Biochemist: What is the target, and where does the binder sit?

Structural biologist: It is a DUF3806 domain-containing protein from Herpetosiphonaceae. Our 73-residue minibinder lays two helices across a hydrophobic patch bordered by loops and charged side chains. None of these binders has been made or assayed, so structures and outcomes alike are predictions.

Biochemist: Here is the target: MSQQQNIVAGLEHLAQHFVRSVQSQLGIELEYNHVAVKWLNTYIEQIRPNYEPEQVPPNLVQSLGAFLGACIIANYGGRWGHEHESNDWGIALPVQGGDIWVYPFNKVYKHIAAGEEHSVRMFYEAIPNLIDPSRNWGGPQDIELTT

And the starting binder, our first reference: SRAEAIARFRRKYYNRLFELLREAAKAGKVKTSEDLDKIFDTVWEEKKGDIAELKRLLAEGDEEAIEDFLDRI

Predicted structure:
Amino acid sequence: MSQQQNIVAGLEHLAQHFVRSVQSQLGIELEYNHVAVKWLNTYIEQIRPNYEPEQVPPNLVQSLGAFLGACIIANYGGRWGHEHESNDWGIALPVQGGDIWVYPFNKVYKHIAAGEEHSVRMFYEAIPNLIDPSRNWGGPQDIELTT
Amino acid sequence: SRAEAIARFRRKYYNRLFELLREAAKAGKVKTSEDLDKIFDTVWEEKKGDIAELKRLLAEGDEEAIEDFLDRI
Repeated sequence: MSQQQNIVAGLEHLAQHFVRSVQSQLGIELEYNHVAVKWLNTYIEQIRPNYEPEQVPPNLVQSLGAFLGACIIANYGGRWGHEHESNDWGIALPVQGGDIWVYPFNKVYKHIAAGEEHSVRMFYEAIPNLIDPSRNWGGPQDIELTT
Repeated sequence: SRAEAIARFRRKYYNRLFELLREAAKAGKVKTSEDLDKIFDTVWEEKKGDIAELKRLLAEGDEEAIEDFLDRI
């Protein structure tokens, strides 16, 4: 099994561990979907006042980023990977003309450290415009966060 | 309400962002994560004044002023 395959399996396990932790600690059943990303955005907004930018826990970013990445892959496709010149793990989104790389760990960090202008929900909901730009996806569908 | 006003503004923000993303992708101008970040930054720069004004109006709580503002932008 390659080193890359081991890391990808680890990222998938981390996302699954986060889902189990949320169920265990909060009683919320997360699936890898749009509703879960809206919940994640609300969760980050609730917790981020507790952290200065330099003190955002790496394990928190890893857990939330792996979960966000799992949601992206499940709904828009793509694969975990490591771009040649980047040390960060990202998701290669297959688009016409090649891949576009997105970095859910970096997006989670920026949302926690810098605020809602780096919303993980906004990032996630923007992805269809990269995959199929010929469609007018409109604004985000305003499916309100439930509970 | 406050929540409804925020949702209305978020729709306007996202609509503008998604428009720019589609235009850039159609033109082949989204090749790297940096290209993507620039588009997010562009929308933030366009909207940051409106964000500040909405925050001010929400703090004042004048629902008519909030609705008039959202109708204008």

Any residue numbered above 73 belongs to the target. The first mutant is R11->K/Y13->F/R22->S. R11 has no steady partner, Y13 rests on target M122, and R22 touches P133 and hydrogen-bonds to N129 and N136. Does this make the binder stickier?

Structural biologist: No, it is predicted to be less sticky. No reliable pose emerges. Losing the arginine's hydrogen bonds may matter, but the three replacements cannot be separated.

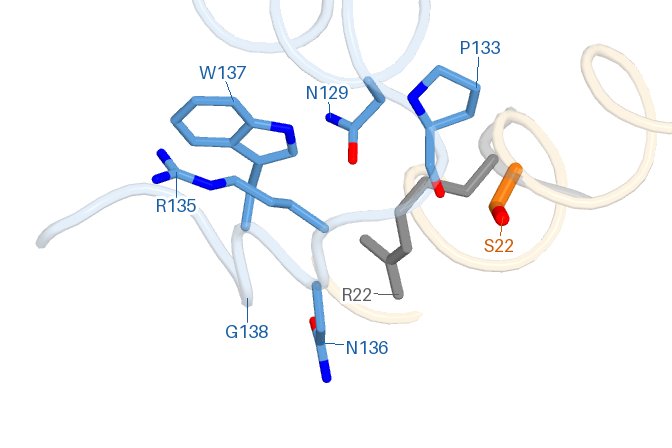
R22->S overlaid on the reference pose, with the old side chain gray, the new one orange, and target residues including N129, P133 and N136 blue. Dashes in these pictures mark polar contacts in a single prediction; the discussion ignores those that don't recur across predictions.

Biochemist: Y14 lies against target M122 and P140 and hydrogen-bonds to the M122 backbone. Would ordering Y14->M give me a better binder?

Structural biologist: No, a worse one is expected, and its placement is uncertain. Methionine lacks both the ring and the hydroxyl, which this starting interface may depend on.

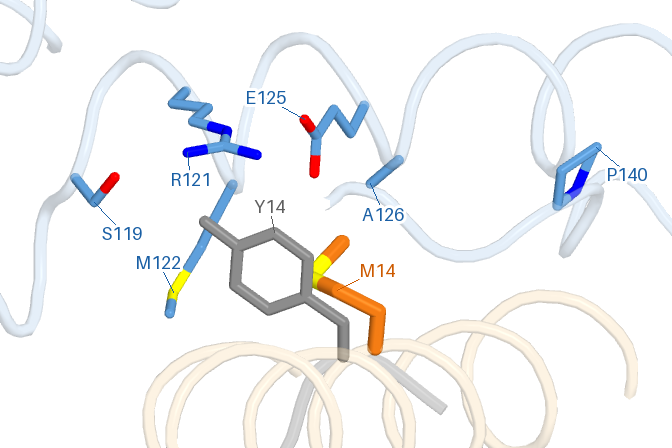
Y14->M with target M122, E125 and P140.

Biochemist: W44 leans on target E117. Which way does W44->H shift affinity?

Structural biologist: Downward, by prediction, with no dependable pose. A smaller, more polar ring may cover the glutamate's carbon chain less well, though that does not establish a need for bulk here.

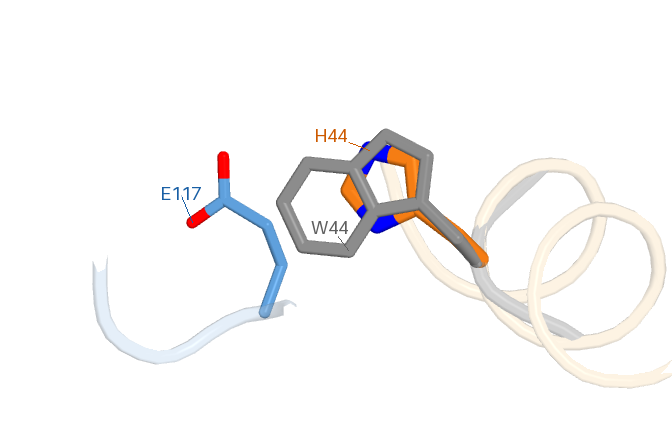
W44->H overlaid on the reference pose beside target E117.

Biochemist: R10 sits near the like charge of target R121, K26 touches P133, and S33 touches Y103. Is R10->E/K26->V/S33->W an improvement or a regression?

Structural biologist: A predicted regression, with the new contacts unresolved. Any relief of charge repulsion may be outweighed by crowding from tryptophan or by valine's shorter reach.

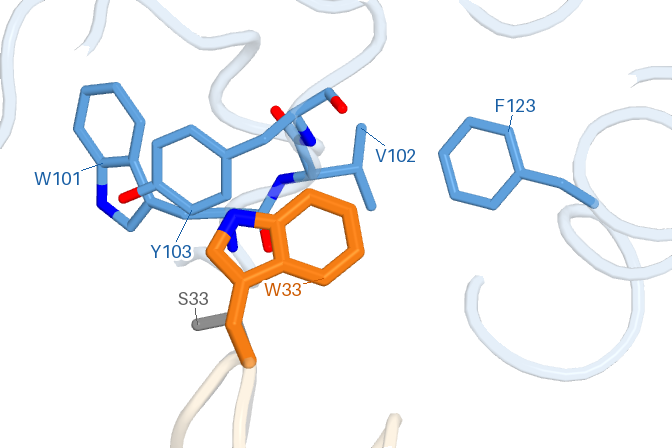
S33->W overlaid on the reference pose near target W101, Y103 and F123.

Biochemist: L21 rests against target L130. Does L21->V make the binder stickier?

Structural biologist: Yes, much stickier in the prediction, and this becomes the reference. V21 touches both N129 and L130, while binder V30 gains contact with L130 and binder L36 with F123. A shorter hydrophobic side chain plausibly lets its neighbors settle closer.

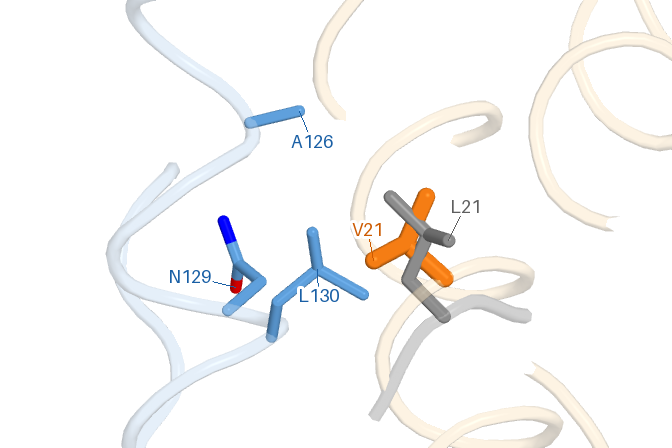
L21->V with target A126, N129 and L130.

Biochemist: R10 is still near target R121, F18 covers E125, A126, N129 and G138, and V30 meets L130. Would R10->K/F18->N/V30->I be a better binder to order?

Structural biologist: No, it is predicted to be far worse. K10 forms a salt bridge with E116, N18 hydrogen-bonds to N129 and the G138 backbone, and I30 keeps L130. The polar gains may not repay the loss of a broad aromatic surface, although F18->N is not isolated.

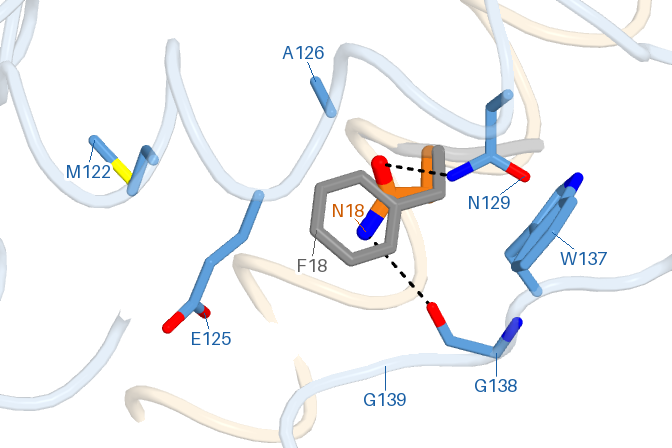
F18->N with target E125, A126, N129 and G138.

Biochemist: R11 pairs with target D142, K26 touches P133, and F40 nestles among H118, M122 and F123. Where does R11->K/K26->I/F40->W send affinity?

Structural biologist: Sharply downward in the model. K11 only grazes I143, I26 keeps P133, and W40 retains just F123. New contacts appear elsewhere, but binder Y13 and L17 both leave M122. The larger ring may be prying the hydrophobic surfaces apart.

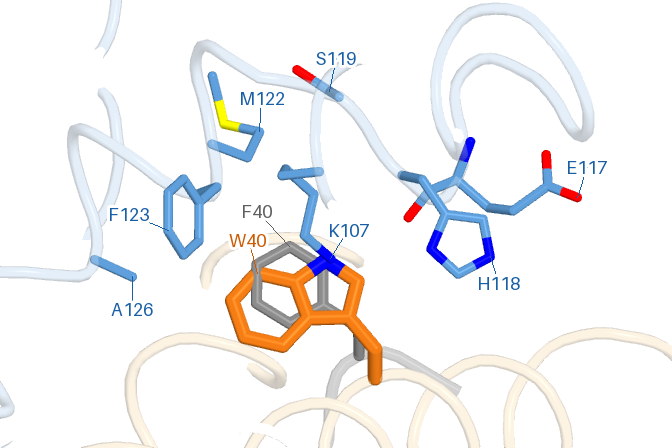
F40->W with target H118, M122 and F123.

Biochemist: Y14 touches target M122, F18 covers the patch around A126, and R22 bonds to N129 and N136. Is Y14->R/F18->Y/R22->E a step forward or back?

Structural biologist: A long step back for predicted binding, with no trustworthy pose. Added polarity at two packing positions and a charge reversal at the third could each contribute.

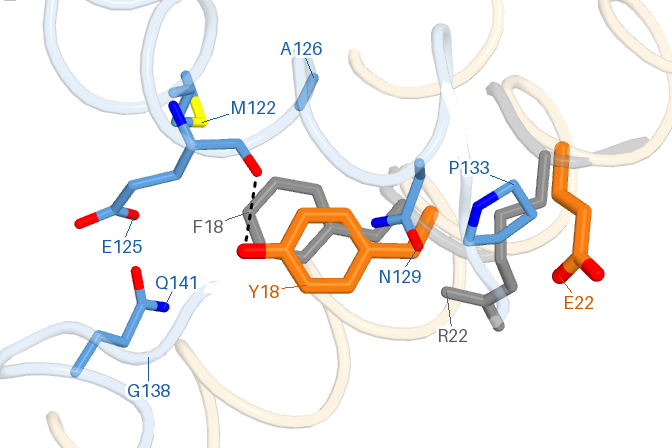
F18->Y and R22->E with target E125, A126, N129 and P133.

Biochemist: Besides those hydrogen bonds, R22 lies against target P133. Does R22->M alone make the binder stickier?

Structural biologist: No, far less sticky, as computed. The binder adopts a different pose, with its M22 against target L26. Methionine cannot reproduce arginine's hydrogen bonds, which probably help position the first helix.

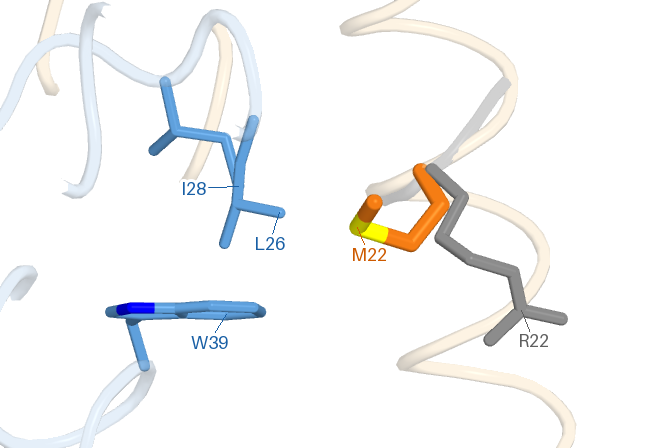
R22->M with target L26, I28 and W39, the reference binder overlaid on the mutant's pose.

Biochemist: F40 sits against target H118, M122 and F123. Would ordering F40->D get me a better binder?

Structural biologist: No, a much worse one is expected, and it finds no convincing placement. Aspartate would remove the ring and put a charge against a largely hydrophobic surface, where shedding water is costly.

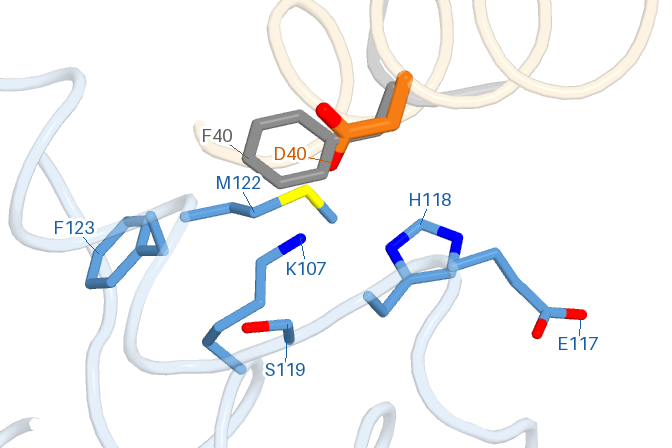
F40->D overlaid on the reference pose near target H118, M122 and F123.

Biochemist: N15 skims target G138 and G139, V21 meets N129 and L130, and F40 has those same partners. Which way does N15->Q/V21->Y/F40->L move affinity?

Structural biologist: Steeply downward, by prediction, leaving the pose in doubt. Tyrosine may be too large where valine outperforms leucine, and leucine at 40 may fill its space poorly.

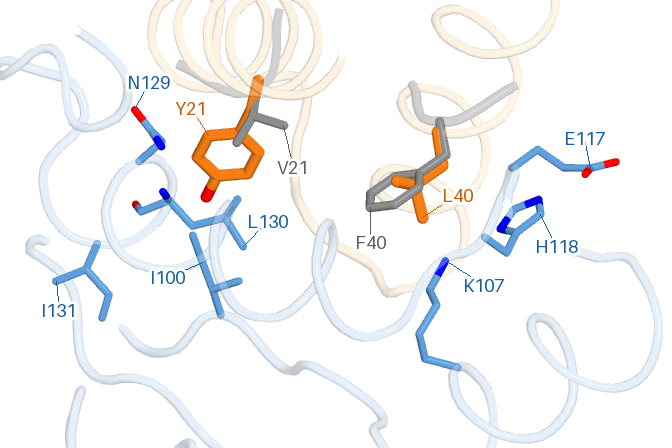
V21->Y and F40->L overlaid on the reference pose near target H118, N129 and L130.

Biochemist: R11 has a salt bridge to target D142. Is R11->E an improvement or a regression?

Structural biologist: Neither; predicted binding is on par, so the reference keeps R11. E11 gives up the bridge and rests on P140. That ion pair apparently adds little, or the new contact compensates.

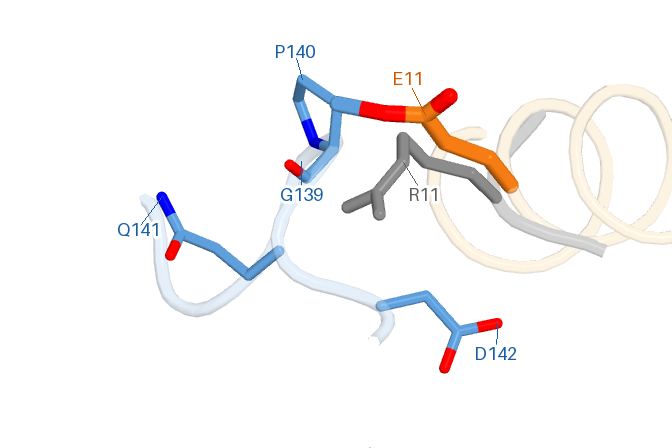
R11->E with target P140 and D142.

Biochemist: R10 is near target R121 and K26 touches P133. D37 bridges to K107 and K110 and contacts H118. Is R10->K/K26->D/D37->S stickier?

Structural biologist: No, it is modelled as far less sticky, in a different pose. K10 pairs with E116, D26 has no stable partner, and S37 just brushes target V35. Losing the aspartate's salt bridges may release the second helix, though the other replacements could share the blame.

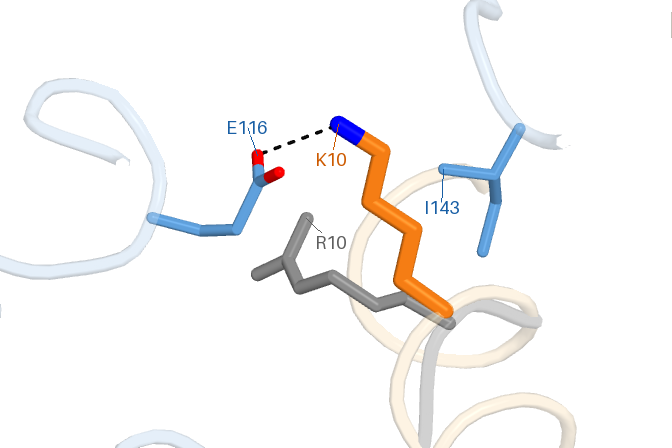
R10->K with target E116 and I143, the reference binder overlaid on the mutant's pose.

Biochemist: Y14 touches target M122, F18 covers the A126 patch, and D37 pairs with both lysines. Would ordering Y14->A/F18->N/D37->E give me a better binder?

Structural biologist: No, a far worse one is predicted. A14 hardly reaches M122, N18 bonds to N129 and the G138 backbone, and E37 bridges only to K110. Binder R22 loses its bond to N129, and binder F40 and D41 lose H118. Both mutants carrying N18 fare badly, which suggests the ring matters without proving it.

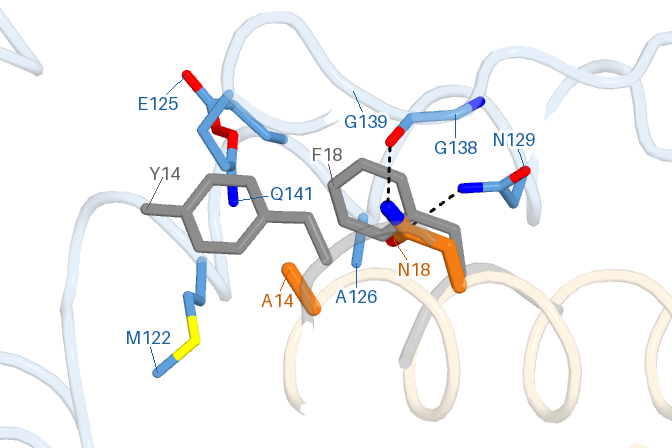
F18->N and Y14->A with target M122, A126, N129 and G138.

Biochemist: Y14 rests on target M122, W44 leans on E117, and K47 has no regular partner. Which way does Y14->A/W44->A/K47->M shift affinity?

Structural biologist: Strongly upward in the prediction, so this becomes the reference, with V21 retained. The pose shifts: A14 meets P140, A44 keeps E117, and M47 reaches E116, E117 and M122. Binder R10 gains a salt bridge to E116, and N129 hydrogen-bonds to the F18 backbone instead of R22. Removing two large rings may let the binder reseat while methionine extends the interface. Since other mutants at 14 and 44 fare worse, the benefit may depend on the combination.

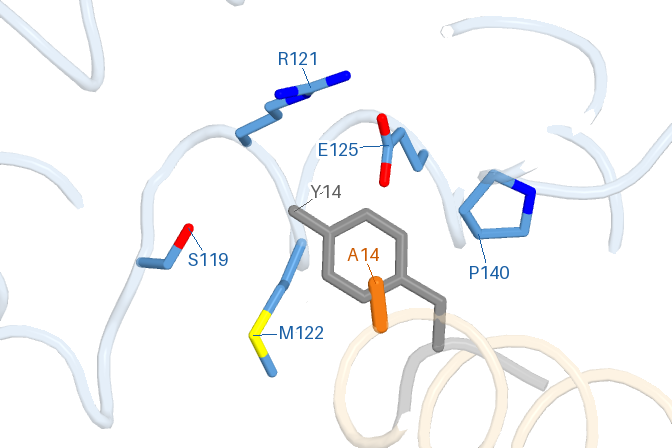
Y14->A with target M122, E125 and P140.

Biochemist: R22 now lies against target N129 and P133 and bonds to the P133 backbone. Is R22->S an improvement or a regression?

Structural biologist: A large predicted regression, without a well-defined pose. Serine is probably too short to span that gap. Together with the methionine result, this suggests the position needs both reach and hydrogen-bond donors.

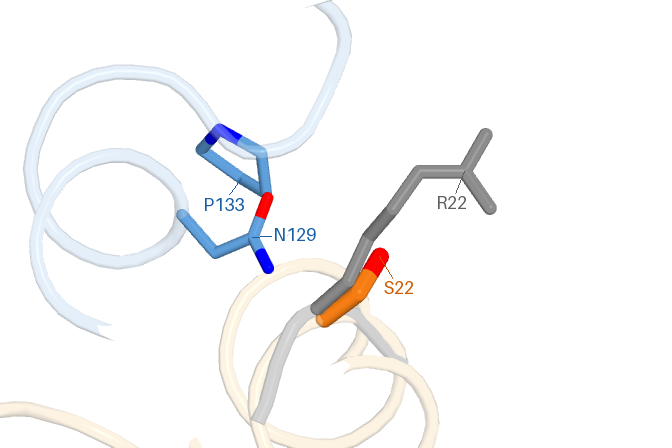
R22->S overlaid on the reference pose near target N129 and P133.

Biochemist: A14 touches target P140, F18 covers E125, N129, G139 and P140, and F40 meets F123. Does A14->G/F18->E/F40->I make the binder stickier?

Structural biologist: No, it is expected to be much less sticky, and its contacts cannot be assigned reliably. Glycine may loosen the helix, glutamate may repel E125, and isoleucine may fit F123 less well.

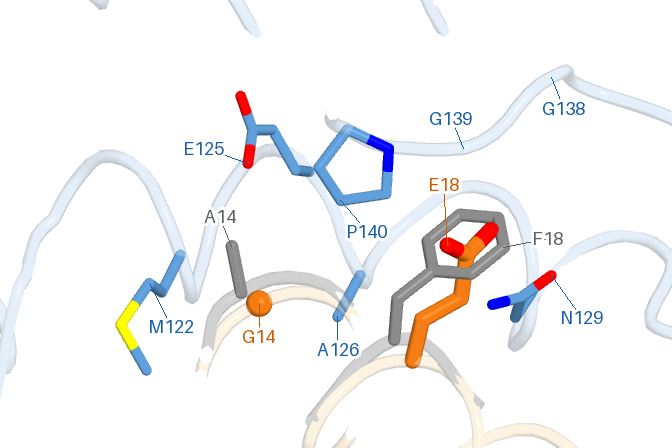
F18->E and A14->G overlaid on the reference pose near target E125, N129 and P140.

Biochemist: K26 lies along target P133. Would K26->M be a better binder to order?

Structural biologist: No, a far worse one, by prediction. M26 still touches P133. Elsewhere, binder A14 loses P140 and F18 loses N129, while L17 and F18 gain A126 and V21 gains N129. These exchanges do not readily explain so large a drop.

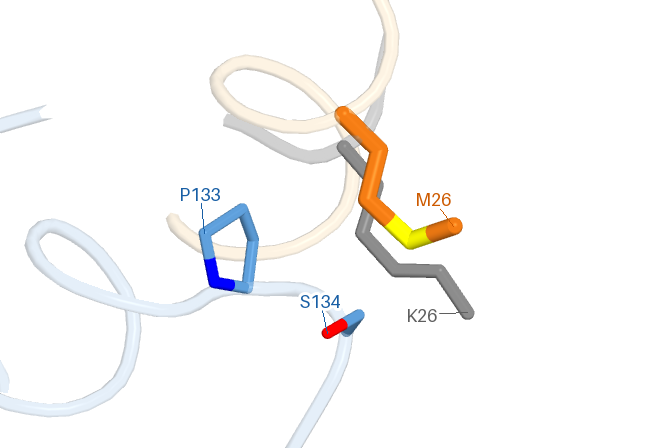
K26->M with target P133 and S134.

Biochemist: R10 rests against target E116 and forms a salt bridge with it. Which way does R10->K shift affinity?

Structural biologist: Far downward, as computed. K10 keeps the bridge, touches I143 and hydrogen-bonds to T146, but the pose shifts, taking binder L17 off M122 and F18 off N129. Charge alone seems insufficient; arginine's shape may help keep the central contacts aligned.

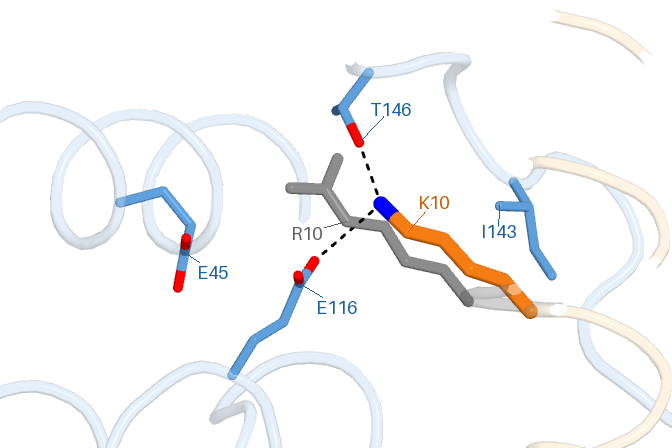
R10->K with target E116, I143 and T146.

Biochemist: Which design is best overall?

Structural biologist: The one carrying Y14->A/L21->V/W44->A/K47->M. It is predicted to bind far better than the start, and its interface is modelled with confidence.

Its sequence is: SRAEAIARFRRKYANRLFELVREAAKAGKVKTSEDLDKIFDTVAEEMKGDIAELKRLLAEGDEEAIEDFLDRI

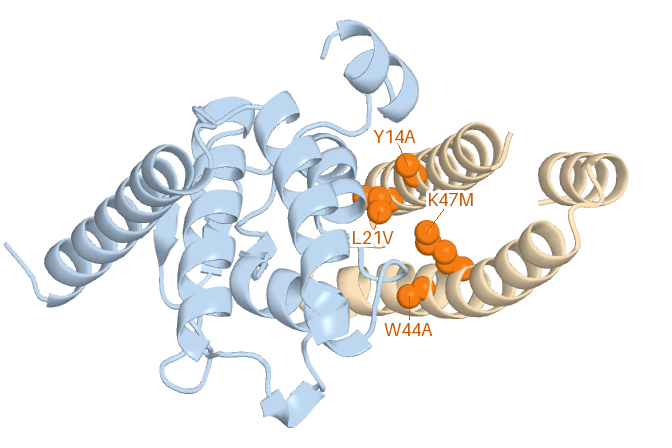
The final complex, with the target pale blue, the binder pale orange, and side chains that differ from the start as orange spheres.

Biochemist: So what does this target want from a binder?

Structural biologist: The predictions favor a closely fitted hydrophobic face. Binder Y13, L17 and M47 cover target M122, F40 meets F123, and V21, V30 and L36 gather around L130, while F18 spreads between E125, N129 and P140. Compact valine at 21 is the one gain traced to a single replacement. Alanines at 14 and 44 with methionine at 47 are favored as a set.

Around that face, they favor arginine at 10 beside target E116, arginine at 22 reaching N129 and P133, and lysine at 26, whereas position 11 tolerates a charge reversal. They argue against serine or methionine at 22 and aspartate at 40. Less directly, since the evidence comes from combined replacements, they also disfavor a bulky residue at 21, giving up either phenylalanine, or changing D37. Extra hydrogen bonds or salt bridges are no assurance of better predicted binding when the central packing is disturbed.